# Substitutions in a minibinder against a Bacillus signaling peptide protein

The target is a signaling peptide protein from Bacillus.

Target sequence: MFGFFSEAGLATTGNTQILNRTKPLTITVQVENVYLDGDVNIEKYKETIWAMEDFWAEYEGYSLAEQREGFVIFRKQIDDISPLSKLNGYIGLTGDGIISTFHGRPDSVKIPIQLFFQVDTGRLESHIENKLKMGIPFRSKKEFLQVMNQYKLYAS

Starting minibinder sequence: SSETVRFIRREAVEARRMMEAEASPMPVLGLIALLQRLARAIPDEEDRREMLRLVKQLFKEENDRQFEKLLG

Predicted starting complex, target first:
Amino acid sequence: MFGFFSEAGLATTGNTQILNRTKPLTITVQVENVYLDGDVNIEKYKETIWAMEDFWAEYEGYSLAEQREGFVIFRKQIDDISPLSKLNGYIGLTGDGIISTFHGRPDSVKIPIQLFFQVDTGRLESHIENKLKMGIPFRSKKEFLQVMNQYKLYAS
Amino acid sequence: SSETVRFIRREAVEARRMMEAEASPMPVLGLIALLQRLARAIPDEEDRREMLRLVKQLFKEENDRQFEKLLG
Repeated sequence: MFGFFSEAGLATTGNTQILNRTKPLTITVQVENVYLDGDVNIEKYKETIWAMEDFWAEYEGYSLAEQREGFVIFRKQIDDISPLSKLNGYIGLTGDGIISTFHGRPDSVKIPIQLFFQVDTGRLESHIENKLKMGIPFRSKKEFLQVMNQYKLYAS
Repeated sequence: SSETVRFIRREAVEARRMMEAEASPMPVLGLIALLQRLARAIPDEEDRREMLRLVKQLFKEENDRQFEKLLG
């Protein structure tokens, strides 16, 4: 446990930091769940910390991504596509020839969720390129990976 | 044109630094895509070919990094 408490004495045996036990520490916690398709679920809330041991146990399985005074970010990689992508996820091609994920058809939604890899568009037949520009739906981790692996063949 | 070549070479170093630092693919691919657009606009044919070759190498490096993370 590294000191992300500005006013807090770290609780240690026999020093003045123990005297802050009557004032529990309140910090802002940001939790980031990062999905395979690049979508990130972010939740932010305030936590009142009475015991640091219990606080760290609550976030078992997460990595500490950022720590500063009164603020911490916990991050976890989720081995699945995001729930929003299961409803409306598409793999498409940006104007720069980059395979990317989108929430909605790429010809309507201009901003991708995440960029993944560049393909040599000169190696794509027109109908394949047009299919990517319209968007290839994916609804599961399996479908997502199948499409990505298929288009890896066209990567530089 | 020589200013564009120097800029692309400098930013290629930055792109590689970002890859080594485990940066997210979005800023890396965004930078390389910018360099590609700049390289395509170089009037001198020799410089243009050389810079497009560098850009292609950068894309391959980032693609390999992403395939390792995503597909193994």

All structures and effects on binding described here come from computation, not experiment.

## p.Ala33Tyr

What happens when tyrosine replaces Ala33 in the binder's second helix?

Prediction: The mutant ranks far worse than the starting design, which remains the baseline. Ala33 rests against target Asp96, whereas the tyrosine mutant has no reliable docked position. A large ring may not fit where a methyl group sits.

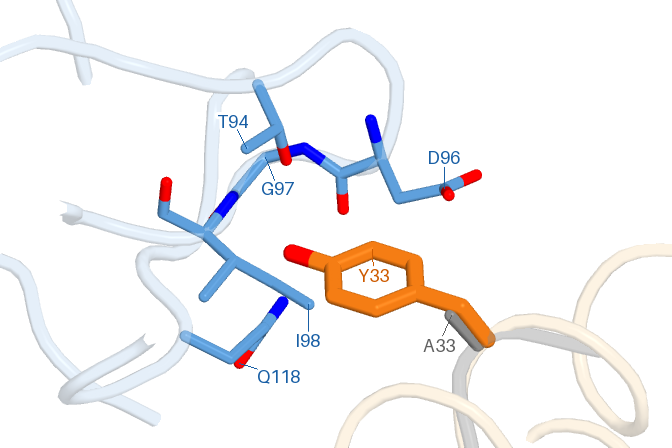
p.Ala33Tyr overlaid on the earlier pose near Asp96 and Ile98, with the old side chain gray, the new one orange and target residues blue. Dashes in these pictures mark polar contacts in a single prediction; some don't hold up in repeat predictions, and the text doesn't count them.

## p.Ala33His

How does histidine fare at the same position?

Prediction: It also ranks far worse, and the baseline stays. Histidine could in principle hydrogen-bond to target Asp96, but no convincing complex emerges. Both rings tried here suggest that space is tight.

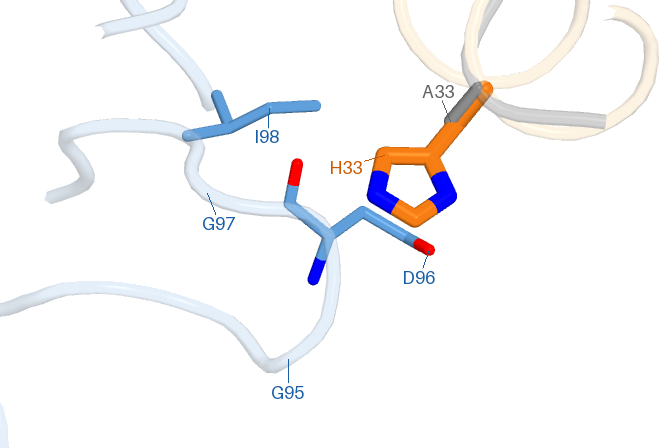
p.Ala33His overlaid on the earlier pose near target Asp96 and Gly97.

## p.Phe67Gly

What follows from placing glycine at position 67, in the binder's third helix?

Prediction: Much weaker binding is expected, so Phe67 stays. Its ring packs against target Phe117, Lys152 and Ala155, and with glycine the binding mode becomes uncertain. Lost hydrophobic packing and a more flexible helix could both contribute.

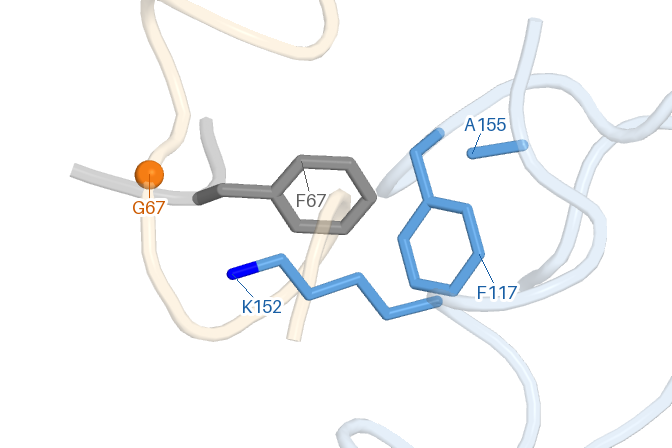
p.Phe67Gly overlaid on the earlier pose near target Phe117, Lys152 and Ala155.

## p.Leu29Asp

What is the effect of aspartate at position 29 of the second helix?

Prediction: The substitution is predicted to destabilize the complex severely and is dropped. Leu29 lies against Ile98, Leu115 and Phe116 on the target's strands, while the mutant cannot be placed with confidence. Burying a charge among these nonpolar groups is probably costly.

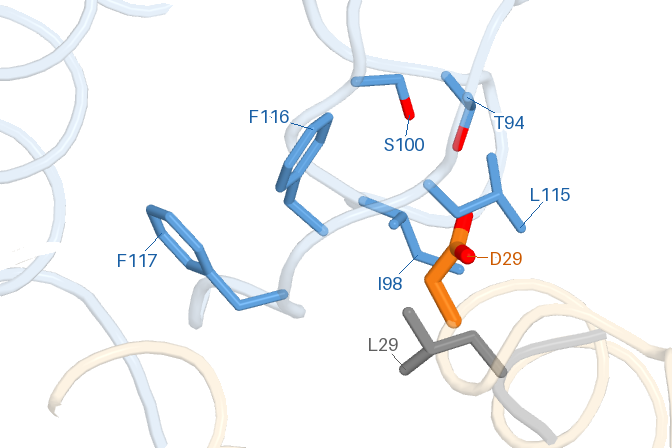
p.Leu29Asp overlaid on the earlier pose near target Ile98, Leu115 and Phe116.

## p.Phe59Ser

How does serine compare with Phe59 in the third helix?

Prediction: Serine ranks far worse, leaving the baseline unchanged. Phe59 leans on target Gln118, and the mutant lacks a dependable pose. The ring may cover surface that serine cannot, or help support the binder's own fold.

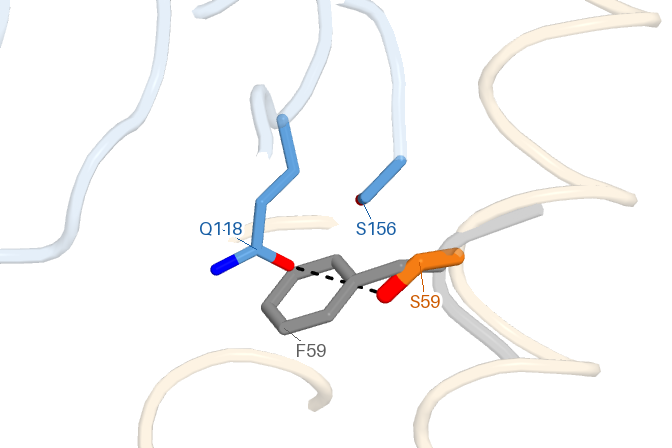
p.Phe59Ser beside target Gln118 and Ser156.

## p.Leu70Phe

What does phenylalanine do at position 70, near the end of the third helix?

Prediction: The mutant is predicted to bind far more weakly and is set aside. Leu70 nestles among target Phe116, Phe144, Leu145 and Met148. The ring reaches target Leu36 but gives up Leu145 and Met148, and binder Leu71 loses target Asn149. The pocket appears sensitive to shape.

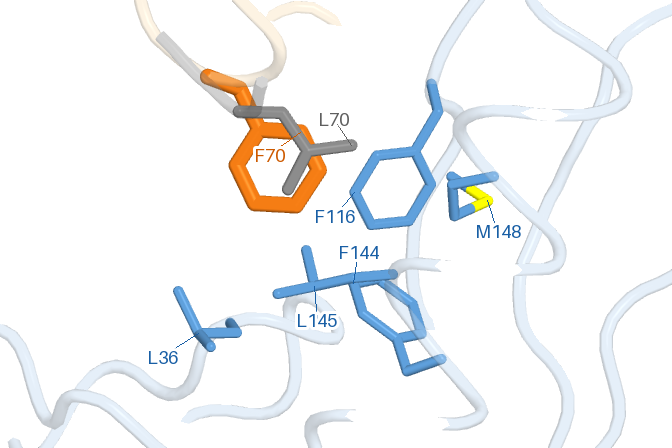
p.Leu70Phe among target Leu36, Phe116, Phe144, Leu145 and Met148.

## p.Leu70Val

How does the smaller valine fare there?

Prediction: Valine ranks worse, so leucine remains. Val70 makes no consistent contact with the target, and binder Leu71 again loses target Asn149. Valine is hydrophobic but probably too short to reach into the pocket.

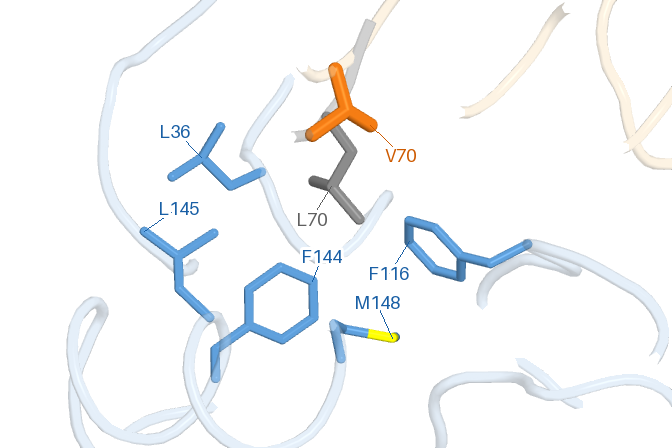
p.Leu70Val near target Phe116, Phe144, Leu145 and Met148.

## p.Phe67Ile

What happens when isoleucine replaces binder Phe67?

Prediction: This mutant is predicted to bind more tightly and becomes the baseline. Ile67 keeps target Phe117 and Lys152 but lets go of Ala155. Binder Asn63 gains a hydrogen bond to the target's Ser156 backbone and binder Leu71 meets target Met148, while binder Lys60 leaves Ser156. A more compact side chain may let the helix settle while preserving packing that glycine cannot supply.

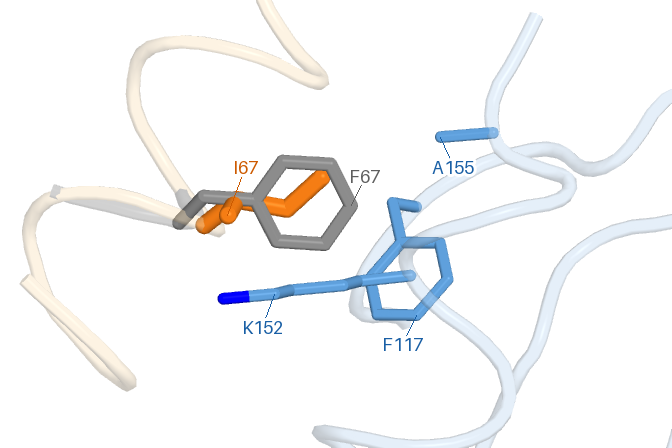
p.Phe67Ile beside target Phe117, Lys152 and Ala155.

## p.Leu70Phe with Ile67 present

How does phenylalanine at position 70 fare on this baseline?

Prediction: It again ranks far worse and is not kept. Of leucine's target partners, the ring retains only Phe116. Binder Asn63 picks up packing against target Gln118, but binder Ile67 loses target Phe117, suggesting that the ring disturbs the helix's seating.

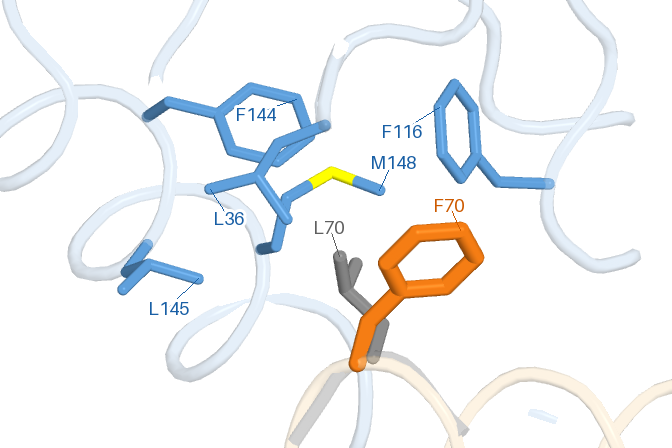
p.Leu70Phe near target Phe116, Phe144, Leu145 and Met148.

## p.Leu71Met

What is the effect of methionine at the neighboring binder position, 71?

Prediction: Binding is predicted to weaken, so Leu71 stays. Both side chains touch Met148, Asn149 and Lys152 on a target helix, so the contacts do not explain the difference.

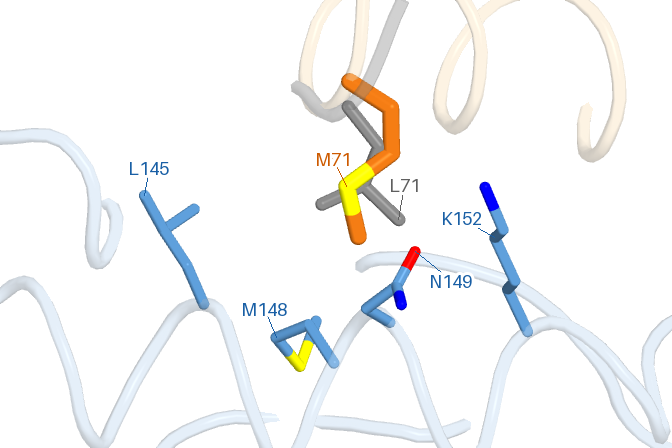
p.Leu71Met beside target Met148, Asn149 and Lys152.

## p.Leu70Trp

What follows from putting tryptophan at binder position 70?

Prediction: The complex is predicted to be strongly destabilized, and the baseline holds. Trp70 keeps target Phe116, Phe144 and Met148 but loses Leu145. Binder Pro25 and Gln66 lose their packing, and Asn63 its bond to target Ser156. New packing of Lys60 on Ser156 and Asn63 on target Gln118 accompanies this rearrangement, which the bulky ring may force.

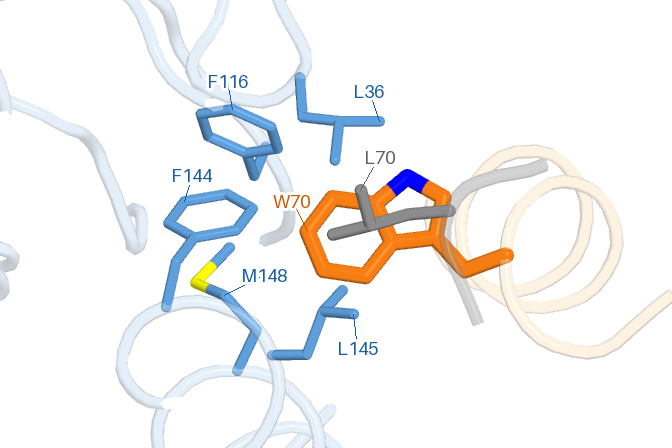
p.Leu70Trp among target Phe116, Phe144, Leu145 and Met148.

## p.Gln66Ala

How does alanine compare with Gln66 in the binder's third helix?

Prediction: Alanine ranks worse and is dropped. Gln66 lies against target Phe116, which Ala66 only grazes. Binder Pro25 also loses target Gln114, though binder Asn63 gains packing on target Gln118. A methyl group seems to offer Phe116 too little.

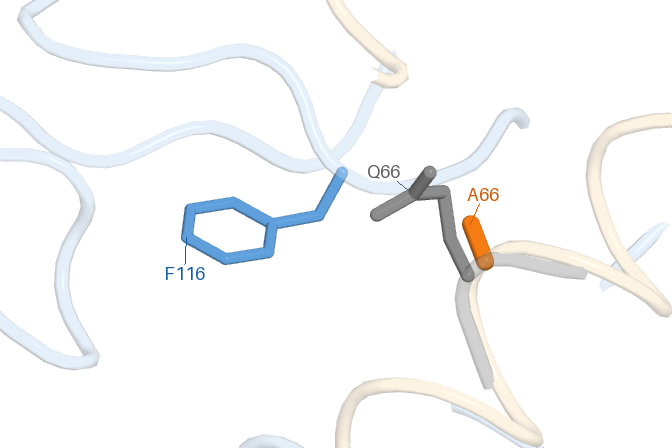
p.Gln66Ala beside target Phe116.

## p.Gln66Ser

What does serine do in the same place?

Prediction: The ranking is essentially unchanged, and the baseline keeps Gln66. Ser66 trades packing on target Phe116 for a hydrogen bond to its backbone. Binder Gln36 gains a hydrogen bond to target Gln118, while binder Pro25 loses target Gln114. The polar contacts may offset the lost packing, as alanine's side chain cannot.

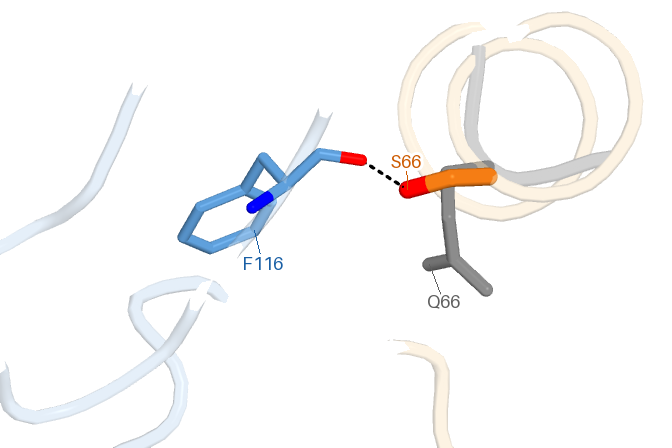
p.Gln66Ser beside target Phe116.

## p.Met26Tyr

What happens when tyrosine replaces Met26, early in the binder's second helix?

Prediction: The substitution is predicted to stabilize the complex and joins Ile67 in the baseline. Met26 packs against target Pro112, Gln114 and Leu115. Tyr26 keeps these, adds Ile113 and hydrogen-bonds to the Pro112 backbone, while its own backbone bonds to Gln114. Binder Gln36 also bonds to target Gln118. A broad ring with a polar tip seems well suited to this junction of loop and strand.

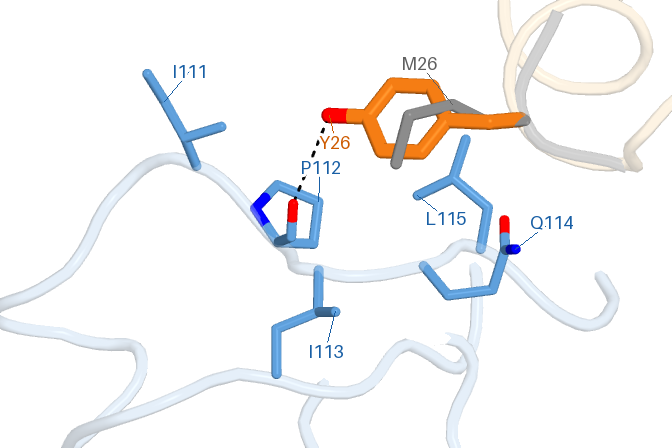
p.Met26Tyr beside target Pro112, Ile113, Gln114 and Leu115.

## p.Leu70Ala

How does alanine fare at binder position 70?

Prediction: Far weaker binding is expected, and leucine stays. Ala70 has no lasting target contact, presumably leaving the pocket empty. Binder Asn63 gains packing on target Gln118, but the hydrogen bonds from binder Tyr26, Gln36 and Asn63 to target Pro112, Gln118 and Ser156, respectively, disappear.

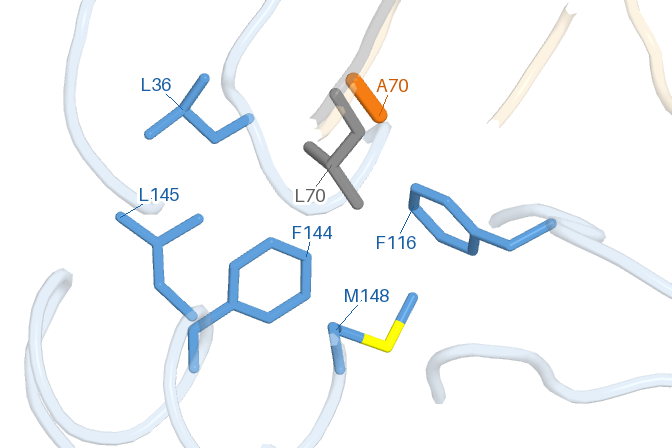
p.Leu70Ala near target Phe116, Phe144, Leu145 and Met148.

## p.Arg37Asn

What is the effect of asparagine at position 37 of the second helix?

Prediction: The mutant ranks worse and is not carried forward. Arg37 forms a salt bridge with target Asp96, which the shorter, neutral asparagine hardly reaches. Binder Gln36 loses its bond to target Gln118, although binder Asn63 gains packing there. Charge and length probably both matter.

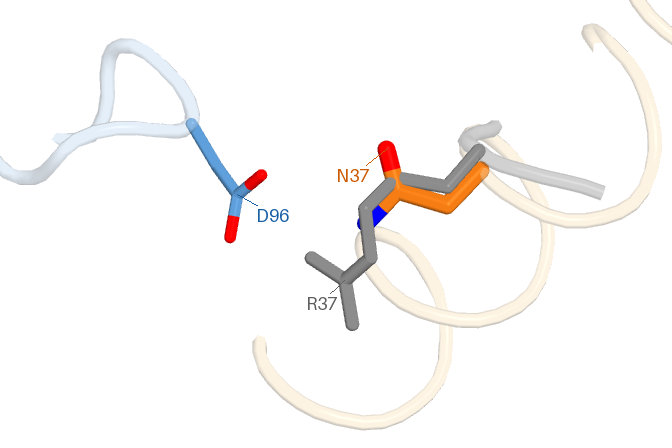
p.Arg37Asn beside target Asp96.

## p.Pro25Ile

How does isoleucine compare with Pro25 in the binder's second helix?

Prediction: Isoleucine is predicted to bind more weakly, so proline remains. Pro25 rests on target Gln114, whereas Ile25 only brushes target Arg75. Binder Tyr26 loses its bond to target Pro112 and its packing on Pro112 and Ile113. Proline's rigidity may help position its neighbor.

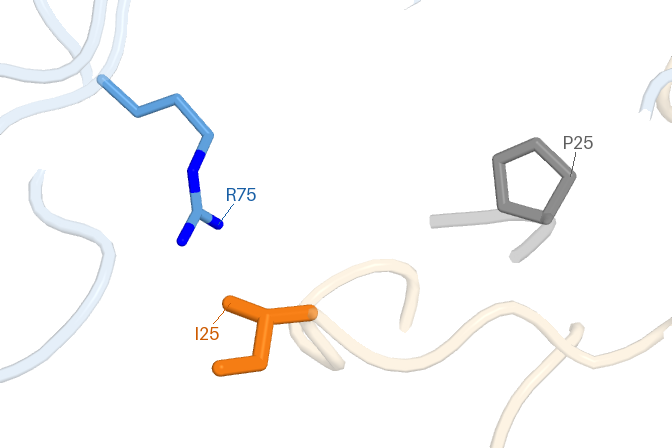
p.Pro25Ile near target Arg75, with the old binder overlaid on the new pose.

## p.Leu71Met with Tyr26 present

What does methionine at position 71 do on this baseline?

Prediction: It again ranks worse and is dropped. Met71 keeps leucine's partners, but binder Leu70 loses target Leu145, and binder Gln36 and Asn63 lose their bonds to target Gln118 and Ser156, respectively. Binder Pro25 and Asn63 gain packing on target Leu115 and Gln118. The more flexible methionine may seat the helix less firmly.

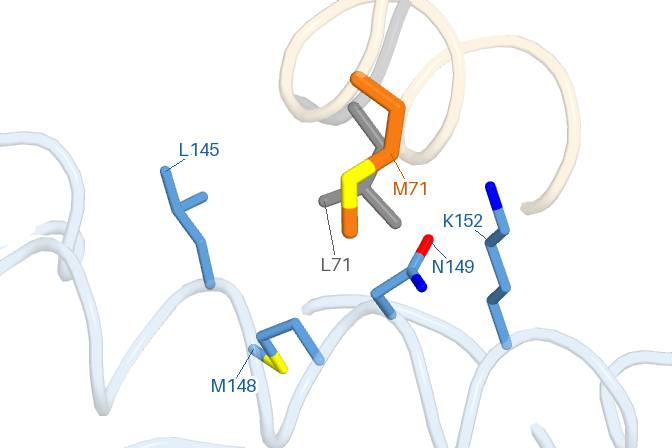
p.Leu71Met beside target Leu145, Met148, Asn149 and Lys152.

## The final design

The best design carries p.Met26Tyr + p.Phe67Ile. It ranks far better than the start, and its interface is predicted with confidence.

Final sequence: SSETVRFIRREAVEARRMMEAEASPYPVLGLIALLQRLARAIPDEEDRREMLRLVKQLFKEENDRQIEKLLG

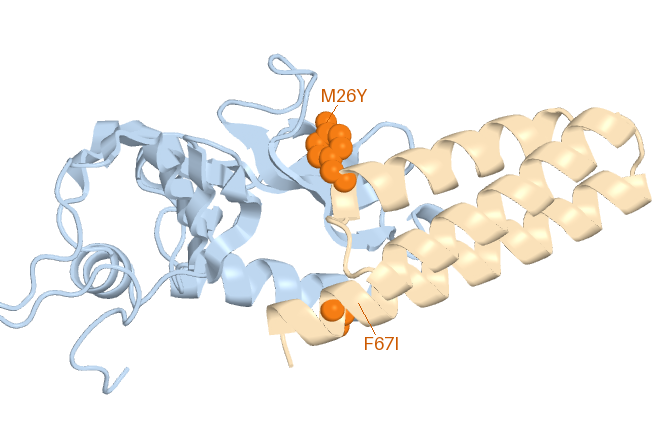
The final complex, with the target pale blue, the binder pale orange and the substituted side chains as orange spheres.

## What the predictions favor

The predictions favor closely fitted hydrophobic side chains on the binder: Leu29 against target Ile98, Leu115 and Phe116, Ile67 against Phe117 and Lys152, Leu70 among Phe116, Phe144, Leu145 and Met148, and Leu71 along the adjoining target helix. Position 70 prefers leucine to every smaller or larger residue tried.

Around this core, they favor tyrosine at binder position 26 to combine packing with hydrogen bonding, proline beside it at 25, and phenylalanine at 59. Target Asp96 is best met by a small residue at 33 and arginine at 37. Position 66 accepts glutamine or serine. Binder Gln36 and Asn63 supply hydrogen bonds in the model, though neither is substituted here.

The predictions argue against aromatic rings at 33 or 70, a negative charge at 29, methionine at 71, and trimming positions 37, 59, 66, 67 or 70 until they no longer engage the target.